# Editing a minibinder against a Clostridiales peptidase C39-like protein

The target is a peptidase C39-like domain-containing protein from a Clostridiales bacterium.

Target sequence: MRRHEVFTRRTTTHNESISLTPPRLYRQERDWTCSVACLRTILSAFMDEVPAEDSFVVNCGMQPGPCYSGGVKTQGLLNEEEYDVVYGIDHPEIEFEDILDLMKEGYYIMLESMVNYAHWMVLLGYYAIAPHDNMENYQLLFYDPYYNQVRMINADEFIGMWIDGNYENTKVEKDFVAVRKKK

Starting minibinder: MTKFEVEIVLEDEDDPDKEEEIRATIEVDGPLSPSEEAEFLAELLIDIIFKYQEKFEKKGKRIKSIILTIF

Predicted starting complex, target first:
């Protein structure tokens, strides 16, 4: 009750905010496992006992290095019989406003920043300050599993890091995974 | 004992190169469950965003970033 109220509270004026029931926060246990930590964080919203990071790494045959949404999909990190999953690899047409719409549809979302390195964070919610006419008036709340931090980042700033998909020999733009419990 | 660190970076509305950093440490008796930690962090974020943002703006400052670290 109290936890749900806090994350869904709206401001009283021209503001818009949406946040899901807060998941439990899981720090990554290896330098390269931000994707697993984000998945464990998201899954904690649906289940009491979340699989250990080693279960993902060993059972899914994960290797050190970035795991883009295509890797999350093909390595079977999520049970698609239990969850509705939207993968960034399948949606090159995505715009950030569509990400916010997915949140409104009950998806828990992780987003990958690609500037200088590939890094996943869980989008916990956002606030829009009036006027709502551009992304500079939006603030995003992220869980960063590398530092075990909750961070507020301006949406316009984050989108720049999200759209620029160049990392080493790989170009992966606008990468995300969205998860909700299947009916 | 559960420990949280809060860092708020403020920028001057007239000179964004002028930044001010506020740091605070919060310690809570006994271990918190994961759900109690999440609730505490969410309430702390709400307090910062809604109770303090207006105070800083009246002094010609705006919040540039908020970082909450869990130990």
């Amino acid at each position: 009750m109290r936890r749900h109220e806090v994350f869904t509270r709206r401001t009283t004026t021209h503001n818009e905010s949406i946040s899901l029931t807060p998941p439990r926060l899981y720090r990554q246990e290896r330098d390269w496992t931000c994707s697993v930590a984000c998945l464990r964080t998201i899954l904690s919203a649906f289940m009491d006992e979340v699989p250990a990071e080693d279960s993902f790494v060993v059972n899914c045959g994960m290797q050190p290095g970035p795991c883009y949404s295509g890797g999350v999909k093909t390595q079977g990190l999520l049970n698609e019989e239990e969850y509705d999953v939207v993968y960034g690899i399948d949606h090159p047409e995505i715009e950030f406003e569509d990400i916010l719409d997915l949140m409104k549809e009950g998806y828990y979302i992780m987003l990958e920043s690609m500037v200088n390195y590939a890094h996943w964070m869980v989008l916990l919610g956002y606030y829009a300050i009036a006027p709502h006419d551009n992304m500079e008036n939006y603030q995003l709340l992220f869980y960063d599993p590398y530092y075990n931090q909750v961070r507020m980042i301006n949406a316009d700033e984050f989108i720049g890091m999200w759209i620029d998909g160049n990392y080493e020999n790989t170009k992966v733009e606008k990468d995300f995974v969205a998860v909700r419990k299947k009916k | 004992m559960t420990k949280f660190e809060v860092e708020i970076v403020l920028e001057d509305e007239d000179d964004p190169d002028k930044e001010e950093e506020i740091r605070a440490t919060i310690e809570v008796d006994g271990p918190l469950s994961p759900s109690e930690e999440a609730e505490f962090l969410a309430e702390l974020l709400i307090d910062i965003i809604f109770k303090y943002q207006e105070k800083f703006e009246k002094k010609g400052k705006r919040i540039k970033s908020i970082i909450l670290t869990i130990f």

Every structure and binding effect described here comes from computational prediction, not from measurement.

## Trial 1: Leu45Asp and Ile46Val

Q: What do Leu45Asp and Ile46Val do in the binder's first helix?

A: They are expected to hurt, so the starting design remains the parent. Leu45 grazes target Val150, while Ile46 has no consistent partner. The variant cannot be placed reliably on the target. A charge beside a nonpolar surface may be costly, but the edits are not tested separately.

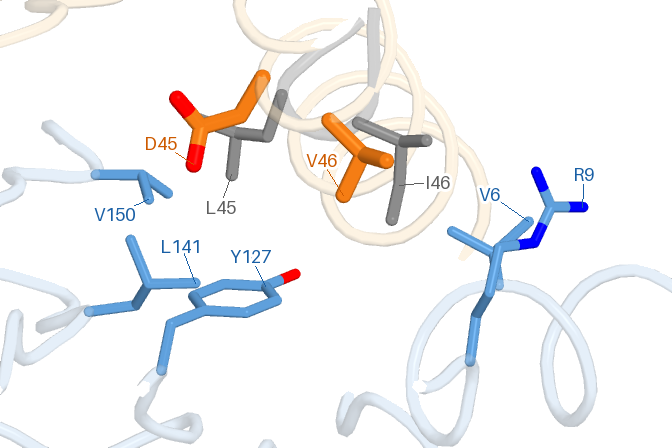
Leu45Asp and Ile46Val are laid onto the parent's pose near target Tyr127, Leu141 and Val150, with old side chains gray, new ones orange and target residues blue. Each close-up shows one of several predicted models, with close polar atoms joined by dashes; a bond that most other predictions lack is treated as absent in the text.

## Trial 2: Glu43Ala

Q: How does the same helix respond to Glu43Ala?

A: Predicted affinity decreases, and the edit is dropped. Glu43 forms a salt bridge with target Arg2, which alanine cannot do. The variant's position is uncertain, so that charge pair may help orient the parent.

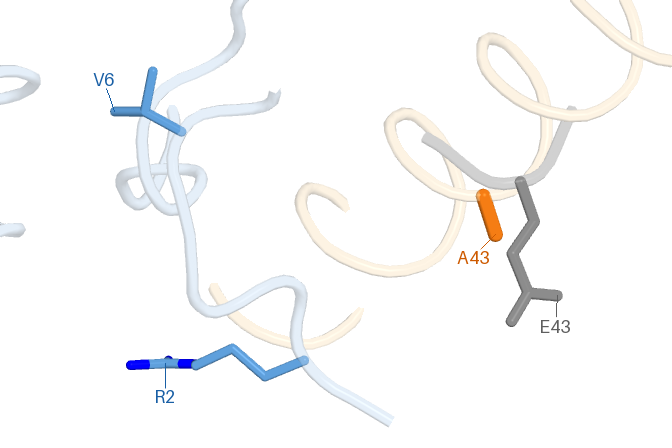
Glu43Ala is shown with target Arg2 and Val6.

## Trial 3: Glu39Asp, Ser65Lys and Ile67Val

Q: What follows from Glu39Asp in the helix, with Ser65Lys and Ile67Val in the binder's third strand?

A: Predicted binding is reduced, and the parent stays. Glu39 has no stable contact, Ser65 brushes target Met152, and Ile67 rests against target Gln149. With no dependable model of the new complex, the loss cannot be traced to one edit.

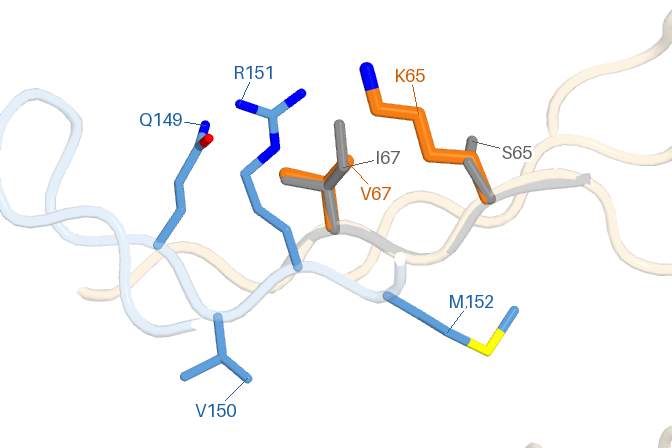
Ile67Val and Ser65Lys are laid onto the parent's pose beside target Gln149 through Met152.

## Trial 4: Leu68Glu

Q: What is the effect of Leu68Glu in that strand?

A: It is predicted to be harmful and is discarded. Leu68 meets target Val150 through both a backbone hydrogen bond and side-chain packing. The variant's placement is unresolved, but a carboxylate is probably a poor neighbor for valine.

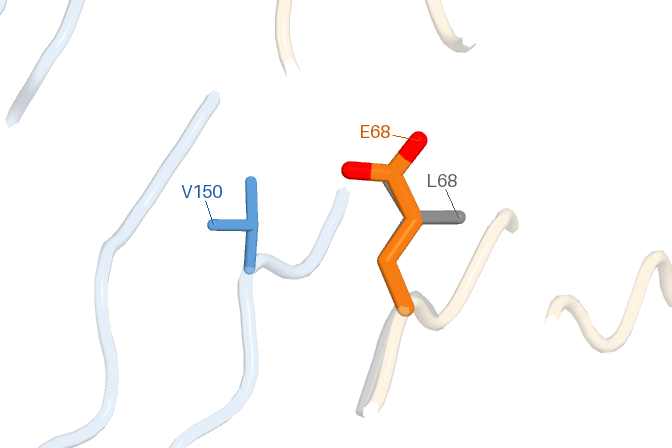
Leu68Glu is laid onto the parent's pose beside target Val150.

## Trial 5: Glu43Tyr and Ile67Lys

Q: How do Glu43Tyr in the helix and Ile67Lys in the strand fare together?

A: The pair is expected to hurt and is not kept. Tyrosine cannot reproduce the salt bridge to target Arg2, and lysine puts a charge where isoleucine lies against target Gln149. Either could matter, and again no trustworthy binding arrangement emerges.

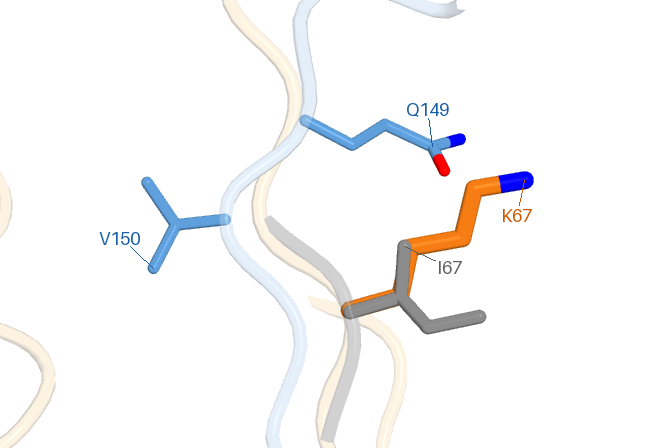
Ile67Lys is laid onto the parent's pose near target Gln149 and Val150.

## Trial 6: Ala38Thr and Ala42Met

Q: What happens when Ala38Thr and Ala42Met enlarge two helix side chains?

A: Predicted affinity increases, and this becomes the parent. Ala38 only skims target Pro22 and Pro23, whereas Thr38 nestles against target Pro22 and Leu25 and hydrogen-bonds to the Pro23 backbone. Position 42 trades target Phe7 for Leu124.

The binder also shifts, bringing its Leu41, Leu45 and Ile49 against target Val150, Leu141 and Met152, respectively. The pair seems to seat the helix more fully on a nonpolar surface, though neither edit can be credited alone.

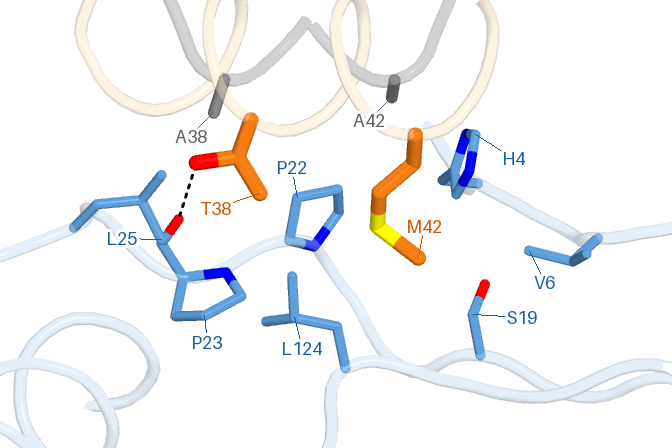
Ala42Met and Ala38Thr are shown with target Pro22, Pro23, Leu25 and Leu124.

## Trial 7: Glu54Gln, Lys64Asp and Ile67Leu

Q: What comes of Glu54Gln in the helix, with Lys64Asp and Ile67Leu in the strand?

A: Predicted binding is reduced, so the parent stands. Position 54 has no regular partner either way. Lys64 grazes target Met152, while Asp64 sits near the like-charged target Glu157. Leu67 keeps isoleucine's contact with target Arg151 but loses Gln149. Repulsion and lost packing are both plausible causes.

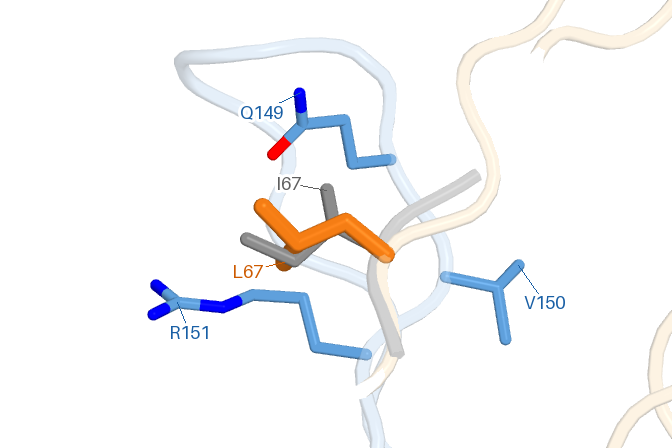
Ile67Leu is shown beside target Gln149, Val150 and Arg151.

## Trial 8: Ser35Ala, Gln53Lys and Leu68Ile

Q: How do the helix edits Ser35Ala and Gln53Lys combine with Leu68Ile in the strand?

A: Predicted binding is essentially unchanged, and none is adopted here. Position 35 still brushes target Arg24, position 53 moves its faint contact from target Tyr127 to Ile129, and position 68 keeps its backbone bond to target Val150. The binder shifts, and its Thr38 loses target Leu25. Opposing effects could be cancelling.

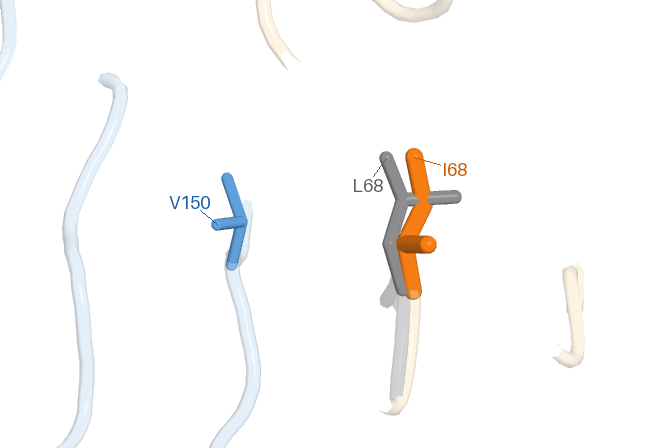
Leu68Ile is shown next to target Val150.

## Trial 9: Glu39Arg

Q: What does reversing a helix charge with Glu39Arg do?

A: It is predicted to be harmless, but without a gain the parent stays. Glu39 only just reaches target Pro22, while Arg39 leans on it and forms a salt bridge with target Glu5. These contacts do not explain the flat result, although exposed salt bridges often contribute little.

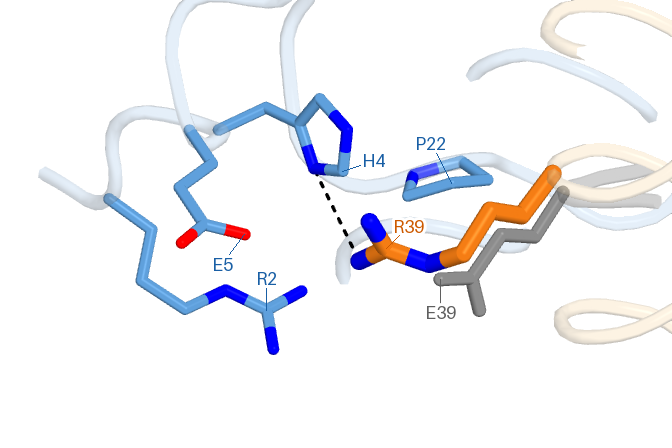
Glu39Arg is shown with target Arg2, His4, Glu5 and Pro22.

## Trial 10: Ser65Glu

Q: What is the effect of adding a charge to the strand with Ser65Glu?

A: It is expected to help and is carried forward. Ser65 makes only glancing contact with target Met152. Glutamate reaches farther, forming a salt bridge with target Arg151 and lying against Ile153, which probably accounts for the gain. Elsewhere, binder Ile46 now meets target Tyr127, while binder Glu11 comes near the like-charged target Glu157.

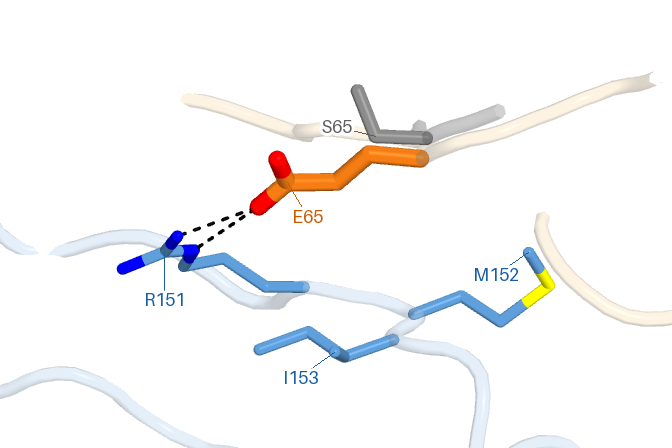
Ser65Glu is shown with target Arg151, Met152 and Ile153.

## Trial 11: Phe50Met and Ile66Trp

Q: What results from Phe50Met in the helix and Ile66Trp in the strand?

A: Predicted affinity decreases sharply, and both are dropped. Phe50 contacts target Asn15 and Tyr127, while Ile66 sits against target Met152 and hydrogen-bonds to it backbone to backbone. The variant has no reliable placement. Tryptophan's bulk might disrupt the strand pairing, but its effect is not isolated.

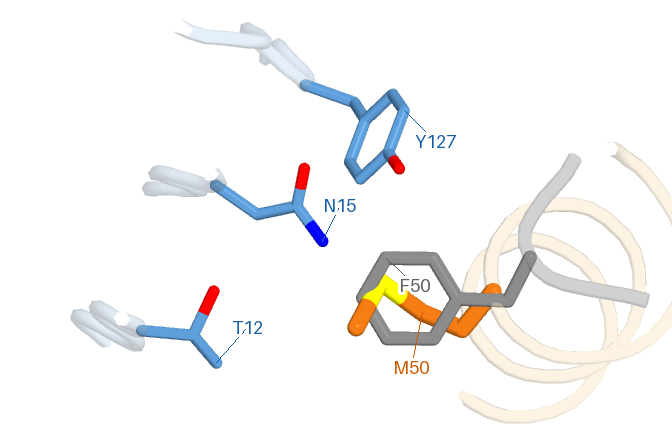
Phe50Met is shown with target Thr12, Asn15 and Tyr127.

## Trial 12: Leu68Ile

Q: How does the strand edit Leu68Ile fare on its own?

A: Predicted binding is improved, giving a new parent. The backbone bond to target Val150 persists and binder Met42 loses target Leu141, so the contacts do not explain the gain. Isoleucine's beta-branched side chain favors strands and may steady this one. Trial 8 differs in both its parent and its accompanying edits.

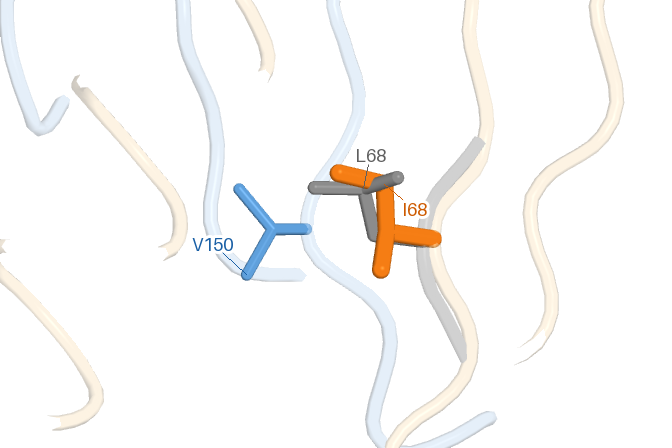
Leu68Ile is shown beside target Val150.

## Trial 13: Ile49Phe, Phe50Asn and Glu54Asp

Q: What do Ile49Phe, Phe50Asn and Glu54Asp do to the helix's interface?

A: Together they are predicted to be helpful, and all are kept. Phe49 retains isoleucine's contacts with target Tyr127, Gln139 and Met152 and adds Ile129. Phe50 only grazes target Tyr127 in this parent, whereas Asn50 rests against it and hydrogen-bonds to it. Position 54 loses a faint contact with target Met1.

Binder Met42 also regains target Leu141, and binder Leu45 reaches target Arg151. Fuller coverage around target Tyr127 is a likely reason, though the credit belongs to the set.

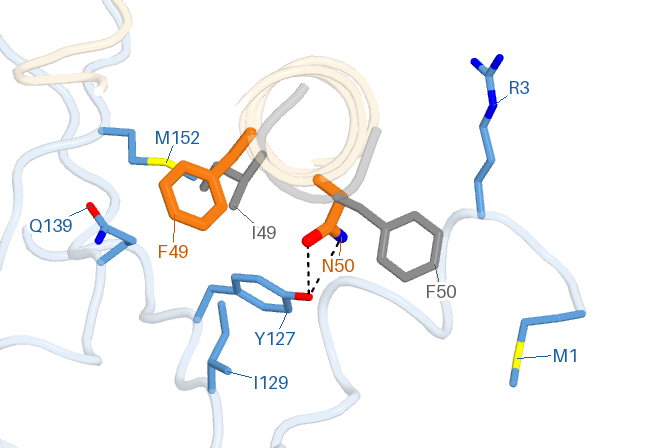
Ile49Phe and Phe50Asn are shown with target Tyr127, Ile129, Gln139 and Met152.

## Trial 14: Phe49Asn, Glu65Trp and Ile68His

Q: What follows from Phe49Asn in the helix, with Glu65Trp and Ile68His in the strand?

A: Predicted binding is greatly reduced, and the parent is retained. Asn49 loses target Ile129 and Met152 and merely skims Tyr127 and Gln139. Trp65 lies against target Met152 and Ile153 but forfeits the Arg151 salt bridge. His68 keeps the backbone bond to target Val150 without isoleucine's packing.

The binder shifts too. Its Thr38 leaves target Pro22 and Pro23 for Thr21, and its Met42 leaves target Leu124 for Gly125 and Tyr126. Several anchors probably weaken at once.

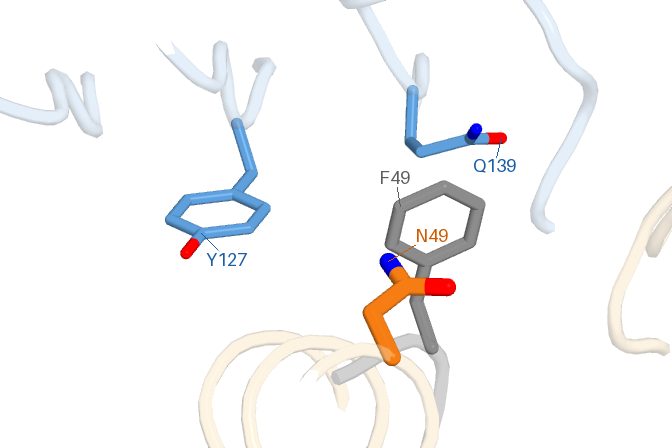
Phe49Asn is shown near target Tyr127 and Gln139, with the parent laid onto the new pose.

## Trial 15: Phe56Tyr

Q: What does adding a hydroxyl to the helix with Phe56Tyr do?

A: Predicted binding is about unchanged, and the parent stays. Neither ring consistently touches the target, which fits the result. Binder Glu43 gains a contact with target Arg10, to no evident benefit.

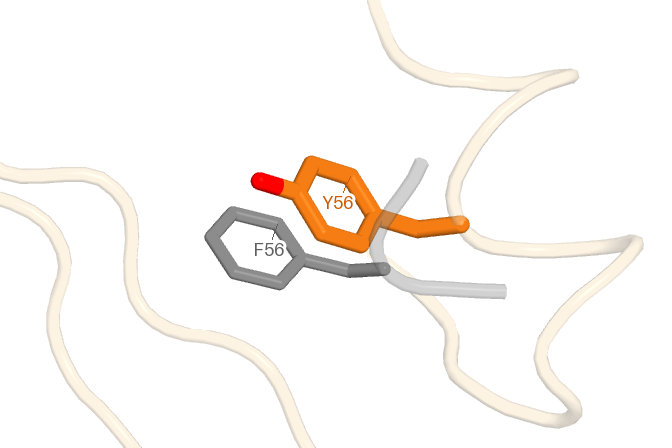
Phe56Tyr is shown with no target residue close enough to draw.

## The resulting design

The best design comes from trial 13 and carries Ala38Thr, Ala42Met, Ile49Phe, Phe50Asn, Glu54Asp, Ser65Glu and Leu68Ile. Its interface is confidently modelled, and its predicted binding is greatly improved over the start.

Final minibinder: MTKFEVEIVLEDEDDPDKEEEIRATIEVDGPLSPSEETEFLMELLIDIFNKYQDKFEKKGKRIKEIIITIF

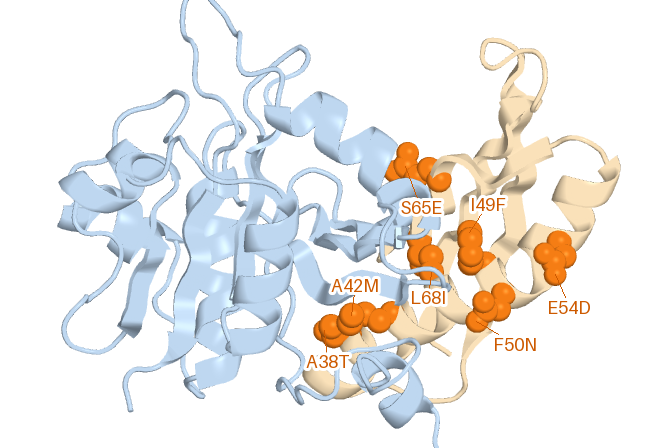
The final complex is shown with the target pale blue, the binder pale orange and the side chains that differ from the start as orange spheres.

## What the target wants from a binder

The predictions favor a strand that pairs with the target's own. Binder positions 66, 68 and 70 make backbone hydrogen bonds to target Met152, Val150 and Asn148, and isoleucine suits all three. Glutamate at binder position 65 complements target Arg151, while binder Ile67 and Thr69 cover target Gln149.

They also favor a helix with a nonpolar face. Binder Leu41, Met42, Leu45, Ile46 and Phe49 cover target Leu124, Tyr127, Ile129, Leu141, Val150 and Met152. Small hydrogen-bonding side chains flank that face, with binder Thr38 at the target Pro23 backbone and binder Asn50 at target Tyr127.

The models argue against glutamate at binder position 68 and against trimming binder Glu43 to alanine, although Glu43 ends up against target Arg3 without its original salt bridge. Evidence from combined edits suggests, less firmly, avoiding polar residues at binder positions 45 and 49, tryptophan at 65 or 66, an acid at 64 and replacements for Ile67.